# Tuning a minibinder against a ChsH2 OB-fold protein

The starting design is a 90-residue minibinder that lies along a strand of its target, a ChsH2 C-terminal OB-fold domain-containing protein from unclassified Bacillota. All structures and binding outcomes here are computed, not measured.

Target: MDKVELIHLREDVDLPYSWAAGRYGSMMLKALRDRKVILGNRCPQCNKVYVPPRVVCGPCFVPPTEMVELSPAGTLAGYSVVNYPFIDPETGLKRPVPYTYAYIKLDGCDSYLSHLVDETDPNRLYPGVPVEAVFRPDGERVGRLQDILHFRVVD

Starting design: GIDYDLELEIDEDNYLYMDLEVPERGMSVEVAQPADMLVHIPLSDEGDSFTIGFDEDGDPFLAVSSDDEELVEMLEDVYEEMEEFRDERR

Here is the predicted structure of the unmutated complex.
């Protein structure tokens, strides 16, 4: 009955890509770092476009082998506004709150990207509102998903 | 235990609205999204988090990674309340 699995994690390694992320995931992170591009992949059978890139298209059971450069623009599909203050034990400083975490549907994509949105006003956060990626500046990107600083609501 | 307030609604478009308040932790989470998507909430810079919501079959889901045992117990109570919500809708 209870589907809950409770896990204690001793530590979390913040690697934007790794061996477990696979070849396509590594390509996405390198494209972010080197070219300021969000990279997805397209299934040759059903034409669905995925972000982050997938190893296998679920419905078709084939690799989505065509890499696609995606628009940094999209729409908000859903969001969570989180107000959870905690103190970083290494610095003694509170993390800024509130923050918004959202599911973003990038233009031309058939899946969602989860990321921060730089907006907490509920009057500006509703399904379908246009958003656009804000990237870390040239020379500061390191090949992590956080090379996208956040999405902003487009006026 | 930790006291919490949970409000849940799924509208006619299958959109989940969830408001979780945990005053003893100064935590609030407001959610508006499709009801078959999960909510992932980071709890620390050290990778603690929880994931909560309803799956494609409408069954509640909870996964927690945290060493805050009181928070974990509270989230288990939230999960049970979500089961009651699901059962009342069937």
């Amino acid at each position: 009955m209870d589907k809950v699995e409770l896990i204690h994690l001793r530590e979390d390694v913040d690697l934007p890509y790794s061996w477990a992320a696979g070849r396509y995931g590594s390509m996405m992170l390198k494209a972010l770092r080197d070219r300021k591009v969000i990279l997805g992949n397209r299934c040759p059978q059903c034409n669905k476009v995925y972000v982050p890139p997938r190893v296998v298209c679920g419905p078709c059971f084939v690799p989505p082998t065509e890499m696609v450069e995606l628009s940094p623009a999209g729409t908000l599909a859903g969001y969570s506004v989180v107000n959870y203050p905690f103190i970083d034990p290494e610095t003694g400083l509170k993390r800024p709150v509130p923050y918004t975490y959202a599911y973003i549907k990038l233009d031309g994509c058939d899946s969602y990207l989860s990321h921060l949105v730089d907006e907490t006003d509920p009057n500006r956060l509703y399904p379908g509102v246009p958003v656009e990626a804000v990237f870390r500046p040239d020379g500061e990107r390191v090949g992590r998903l956080q090379d996208i600083l956040h999405f902003r609501v487009v006026d | 235990g930790i006291d919490y307030d949970l409000e849940l609604e799924i509208d006619e478009d299958n959109y989940l609205y969830m408001d979780l308040e945990v005053p003893e932790r100064g935590m609030s989470v407001e959610v508006a999204q499709p009801a078959d998507m999960l909510v992932h909430i980071p709890l620390s810079d050290e990778g603690d988090s929880f994931t909560i919501g309803f799956d494609e079959d409408g069954d509640p889901f909870l996964a927690v990674s945290s060493d805050d045992e009181e928070l974990v117990e509270m989230l288990e109570d939230v999960y049970e309340e979500m089961e009651e919500f699901r059962d009342e809708r069937r």

In the binder's third strand, Ser28, Glu30 and Ala32 form backbone hydrogen bonds with target Asn83, Val81 and Tyr79. Binder Met27 and Leu43 rest against target Tyr84, and Met37 against target Tyr103 and Tyr112.

Each step is compared with the parent sequence, the best design so far. Residues belong to the binder unless marked as the target's.

## Step 1

With p.Pro34Arg, p.Asp45Glu and p.Glu76Leu, predicted affinity falls. In the parent sequence, strand residue Pro34 grazes target Ala77, loop residue Asp45 has no steady partner, and helical Glu76 lies against target Leu6. The variant has no reliable pose, leaving the cause open.

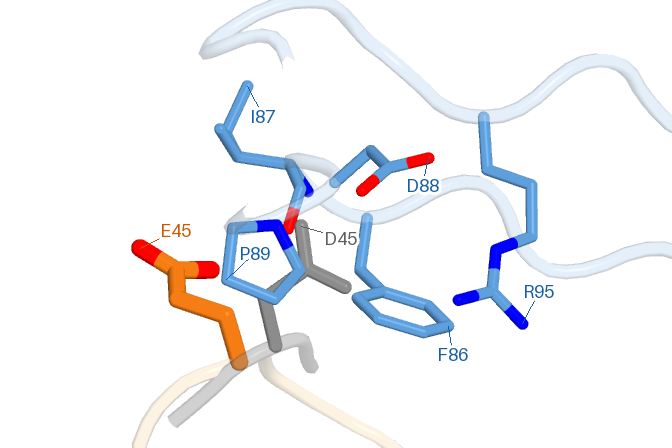
The p.Asp45Glu site near target Phe86, Asp88 and Arg95, with the old side chain gray, the new one orange and target residues blue. Each close-up shows one of several predicted models, with close polar atoms joined by dashes; the text counts only contacts that most of the models share.

## Step 2

The pair p.Val64Pro and p.Val72Thr is predicted to bind worse. Both valines sit near target Leu6, Val64 loosely from a loop and Val72 snugly from the helix. Polar threonine may suit that greasy contact poorly, but no dependable pose emerges to check this.

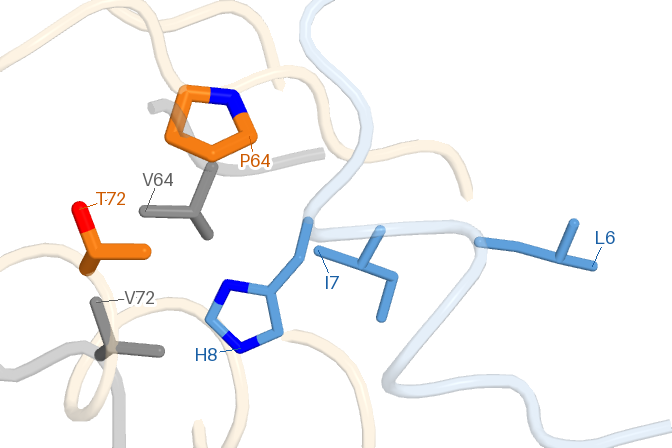
The changes p.Val64Pro and p.Val72Thr beside target Leu6, Ile7 and His8.

## Step 3

For p.Ser28Ala and p.Met37Val, the predicted effect is negative. Ser28 pairs through its backbone, which alanine could also do, whereas valine may be too short to replace loop residue Met37 against target Tyr103 and Tyr112. The variant's placement is too uncertain to tell.

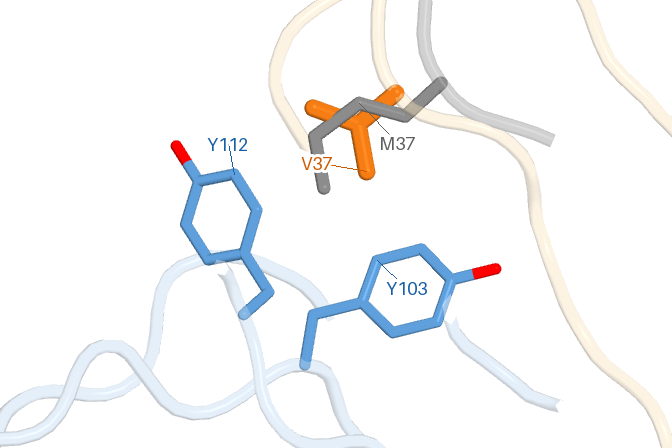
The p.Met37Val site with target Tyr103 and Tyr112.

## Step 4

Combining p.Glu30Thr, p.Ala32Val and p.Leu38Glu increases predicted affinity, and this becomes the parent sequence. All three positions keep their backbone hydrogen bonds, to target Val81, Tyr79 and Tyr103 respectively. Val32 now reaches target Pro127 as well as Tyr79, and Val31 meets target Ser80, although Tyr15 loses its bond to target Ala77.

Threonine and valine are β-branched and favor strands, so they may steady the pairing edge. No single change can take the credit.

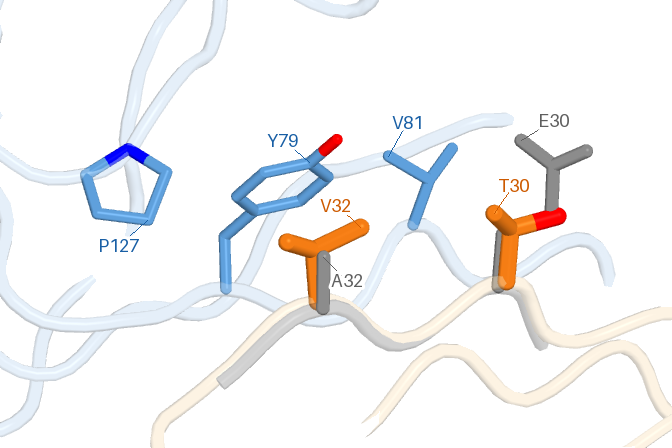
The changes p.Ala32Val and p.Glu30Thr with target Tyr79, Val81 and Pro127.

## Step 5

On its own, p.Gln33Ala raises predicted affinity and is carried forward. Gln33, in the third strand, presses on target Gly78, which alanine only brushes. The binder shifts, gaining a backbone hydrogen bond from His40 to target Tyr103 while Val31 leaves target Ser80. The benefit plausibly comes from this reseating.

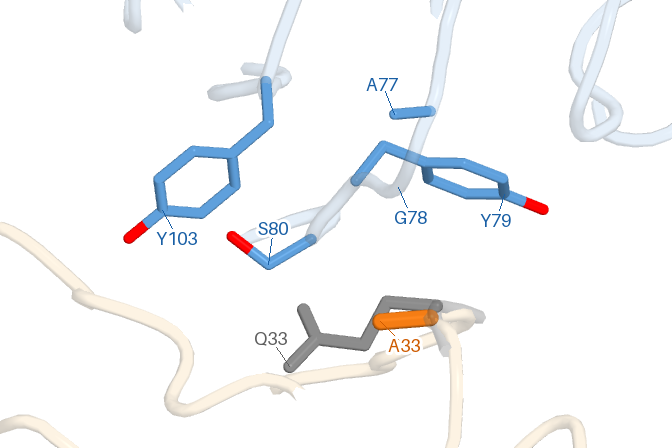
The p.Gln33Ala site near target Gly78, Tyr79 and Tyr103.

## Step 6

Predicted affinity decreases with p.Leu43Trp and p.Ala63Thr, both in loops. Tryptophan keeps leucine's packing on target Tyr84, and positions 42 and 43 both gain backbone hydrogen bonds to it. Position 63 stays marginal, now near target Ile7. These contacts do not explain the decline.

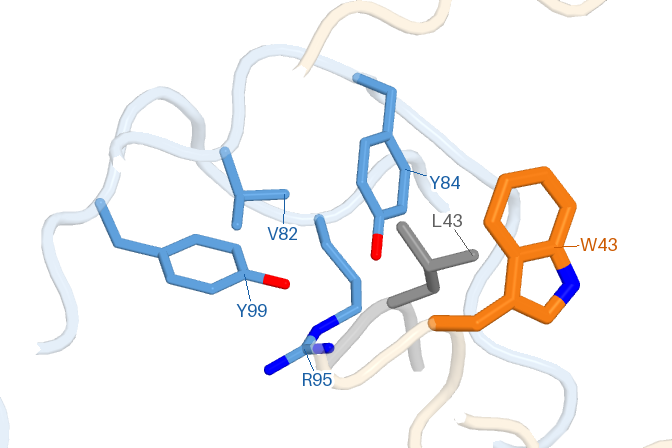
The p.Leu43Trp site among target Val82, Tyr84, Arg95 and Tyr99.

## Step 7

A variant carrying p.Leu62Phe and p.Val64Ala is predicted to bind worse. Before and after, these loop positions only skim the target's N-terminal segment, so the interface offers no clear reason.

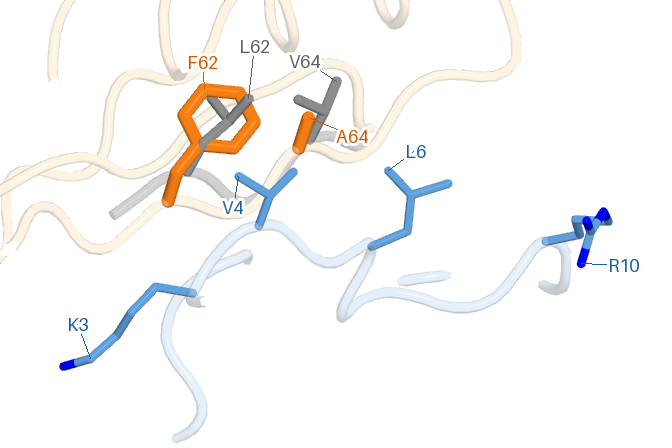
The changes p.Leu62Phe and p.Val64Ala near target Lys3, Val4 and Leu6.

## Step 8

With the loop changes p.Glu46His and p.Leu62Asp, predicted affinity rises, giving a new parent sequence. Glu46 sits near the like-charged target Asp88, whereas histidine rests on target Pro89. Asp62 gives up leucine's faint contacts, and the pose shifts, bringing Pro42 onto target Tyr99. Relief of charge repulsion is a reasonable explanation, though neither change is tested alone.

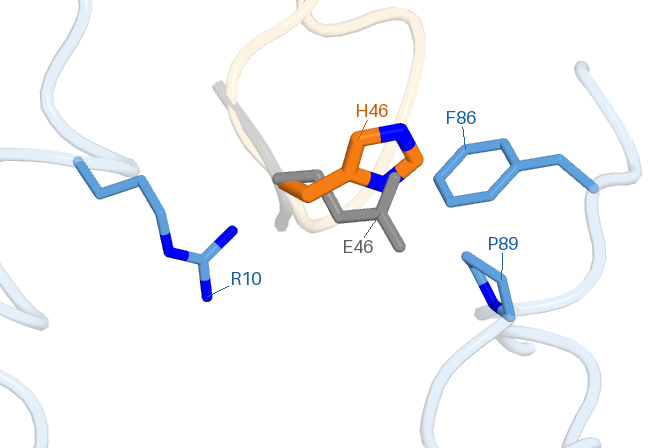
The p.Glu46His site with target Arg10, Phe86 and Pro89.

## Step 9

Together, p.Val39Glu and p.Leu43Tyr have a negative predicted effect. Val39, in the fourth strand, packs against target Tyr103, and Leu43 against target Tyr84, but neither replacement finds a steady partner.

The binder moves, gaining contacts with target Phe86 and Arg54 but losing the backbone bonds from Glu38 and His40 to target Tyr103. A charge replacing a nonpolar contact may dislodge this stretch.

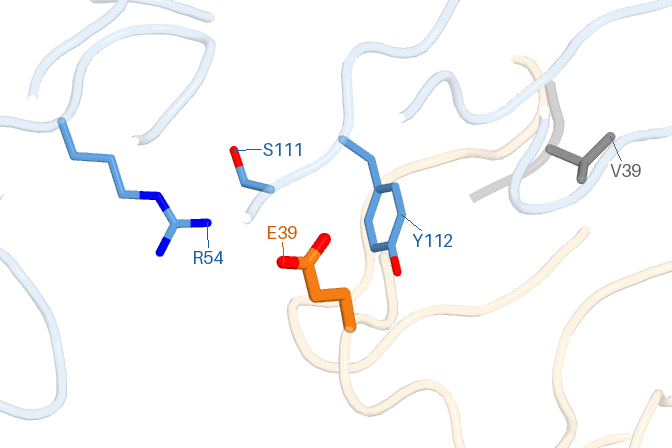
The p.Val39Glu site near target Arg54, Ser111 and Tyr112, with the old binder laid onto the new pose.

## Step 10

The single change p.Val32Phe lowers predicted affinity. Phenylalanine retains valine's backbone bond and its packing with target Tyr79 and Pro127. Farther away, however, Ile41 leaves target Val82 and Pro42 leaves target Tyr99. The larger ring may disturb how the neighboring strand sits.

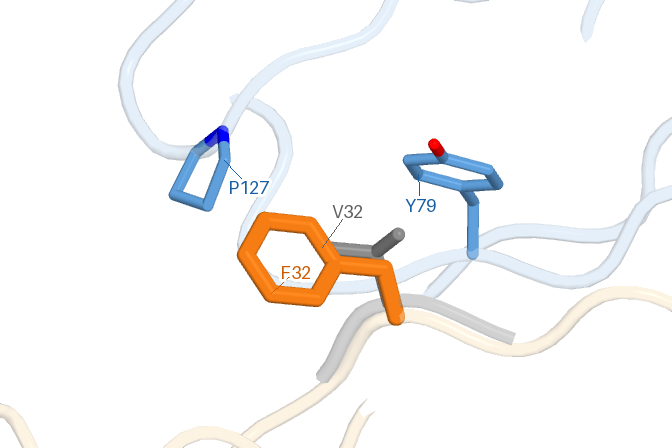
The p.Val32Phe site with target Tyr79 and Pro127.

## Step 11

After p.Val29Ala and p.Leu43Ala, predicted affinity falls sharply. Strand position 29 only grazes target Val81 and Val82 either way, and Ala43 still touches target Tyr84, adding a backbone bond.

Yet the pose shifts. Pro42 loses target Tyr99 and Tyr101, and Asp45 loses a salt bridge to target Arg95 while meeting target Ile87. Trimming two hydrophobic side chains may remove support for this region.

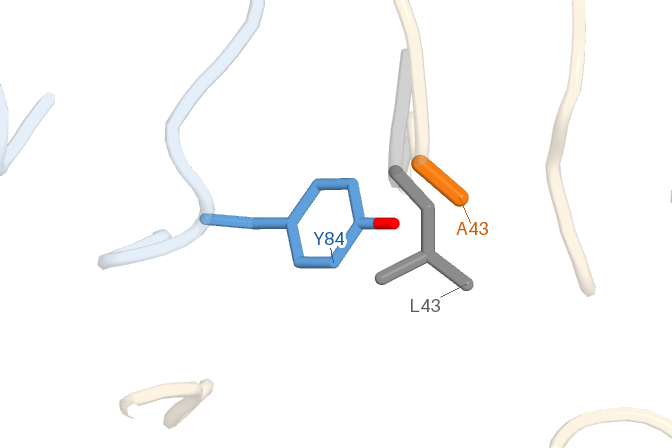
The p.Leu43Ala site beside target Tyr84.

## Step 12

The combination of p.Arg25Val, p.Pro42Trp and p.Asp45Tyr is predicted to bind far worse. Loop position 25 remains peripheral, but the binder adopts a different pose. Pro42 lies against target Tyr99 and Tyr101, whereas tryptophan ends up at target Ile7.

Tyr45 loses aspartate's contacts with target Phe86 and Arg95, and escaping the nearby charge of target Asp88 does not compensate. The bulky rings may not fit the original arrangement.

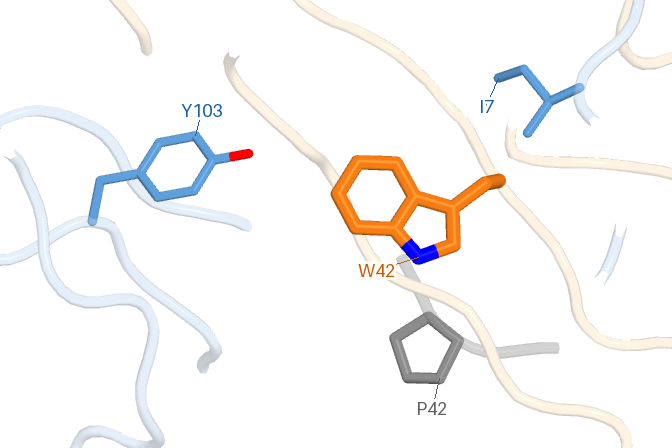
The p.Pro42Trp site with target Ile7 and Tyr103, with the old binder laid onto the new pose.

## Step 13

For p.Ser44Gly and p.Gly47Glu, the predicted effect is positive, and both enter the parent sequence. Ser44 packs on target Phe86, which glycine merely brushes, and position 47 has no steady partner either way. Packing of Ile41 on target Val82 and Pro42 on target Tyr99 also disappears. The contacts leave the gain unexplained, though moving a glycine could let the loop bend more comfortably.

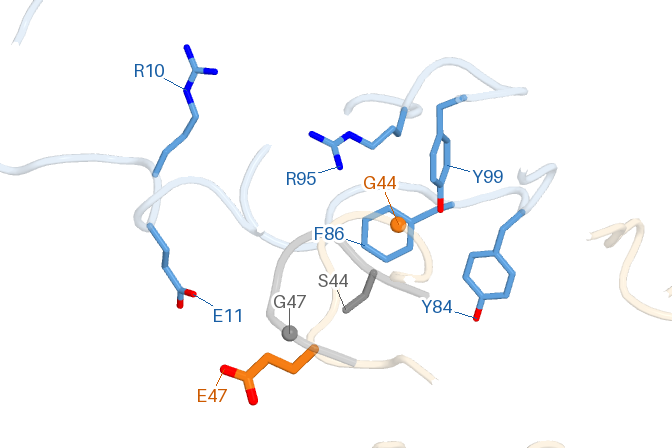
The changes p.Ser44Gly and p.Gly47Glu with target Tyr84, Phe86, Arg95 and Tyr99.

## Step 14

Introducing p.Pro42Ile and p.His46Val decreases predicted affinity. Pro42 makes a backbone bond to target Tyr99 and packs on target Tyr101, while isoleucine does neither. Position 46 has no steady contact in either design. The binder shifts and Glu38 loses its bond to target Tyr103, suggesting that proline's rigid ring helps position the fourth strand.

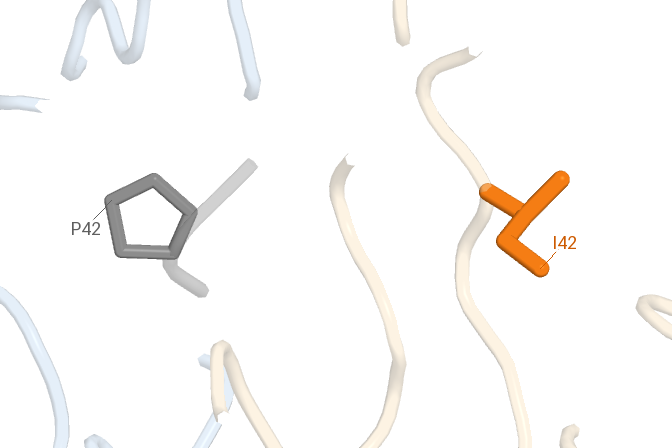
The p.Pro42Ile site, with the old binder laid onto the new pose and no target residue close enough to draw.

## Step 15

With p.Thr30Leu and p.Ala33Tyr, predicted affinity is essentially unchanged, so the parent sequence stays. Leu30 keeps the backbone pairing and reaches target Pro122. Tyr33, unlike alanine, spreads across target Ala77, Gly78, Tyr79 and Tyr103, hydrogen-bonding to the Tyr103 backbone. Meanwhile, Glu38 and Pro42 lose their backbone bonds, so gains and losses may cancel.

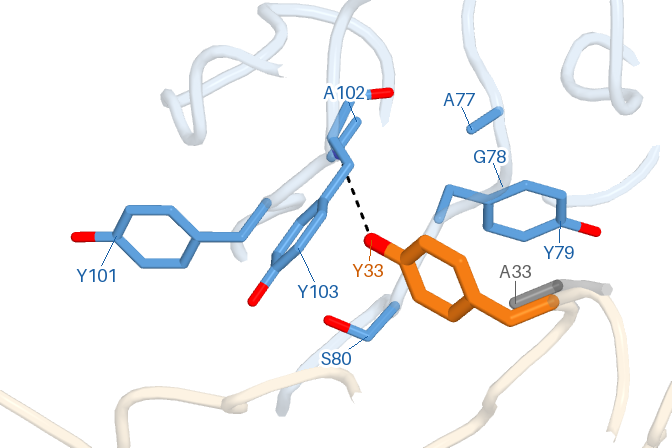
The p.Ala33Tyr site among target Ala77, Gly78, Tyr79 and Tyr103.

## What this target wants

The best design comes from step 13 and carries the changes from steps 4, 5, 8 and 13. It is predicted to bind far better than the start, with a confidently modelled interface.

Final design: GIDYDLELEIDEDNYLYMDLEVPERGMSVTVVAPADMEVHIPLGDHEDSFTIGFDEDGDPFDAVSSDDEELVEMLEDVYEEMEEFRDERR

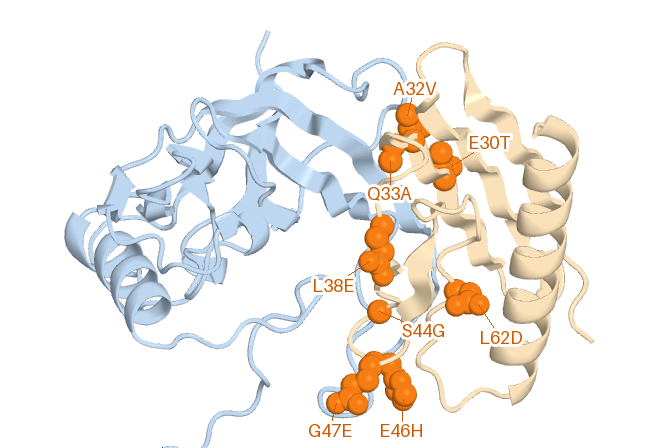
The final complex, with the target pale blue, the binder pale orange and side chains that differ from the start as orange spheres.

The predictions favor backbone pairing of binder positions 28, 30 and 32 with target Asn83, Val81 and Tyr79. Valine suits position 32 better than phenylalanine, and alanine suits 33 better than glutamine, although tyrosine there is tolerated alongside Leu30. Further backbone bonds tie positions 38 and 40 to target Tyr103, and Pro42 to target Tyr99.

Around these bonds, the models favor nonpolar side chains against the target's tyrosines: Met37 and Val39 at target Tyr103, Pro42 at target Tyr101, and Met27 and Leu43 at target Tyr84. Every variant replacing Met37, Val39, Pro42, Leu43 or Asp45 is predicted to bind worse, though always with other changes present.

The predictions also lean against an acid at position 46, near target Asp88, and against adding contacts at the expense of the backbone bonds along positions 38 to 42.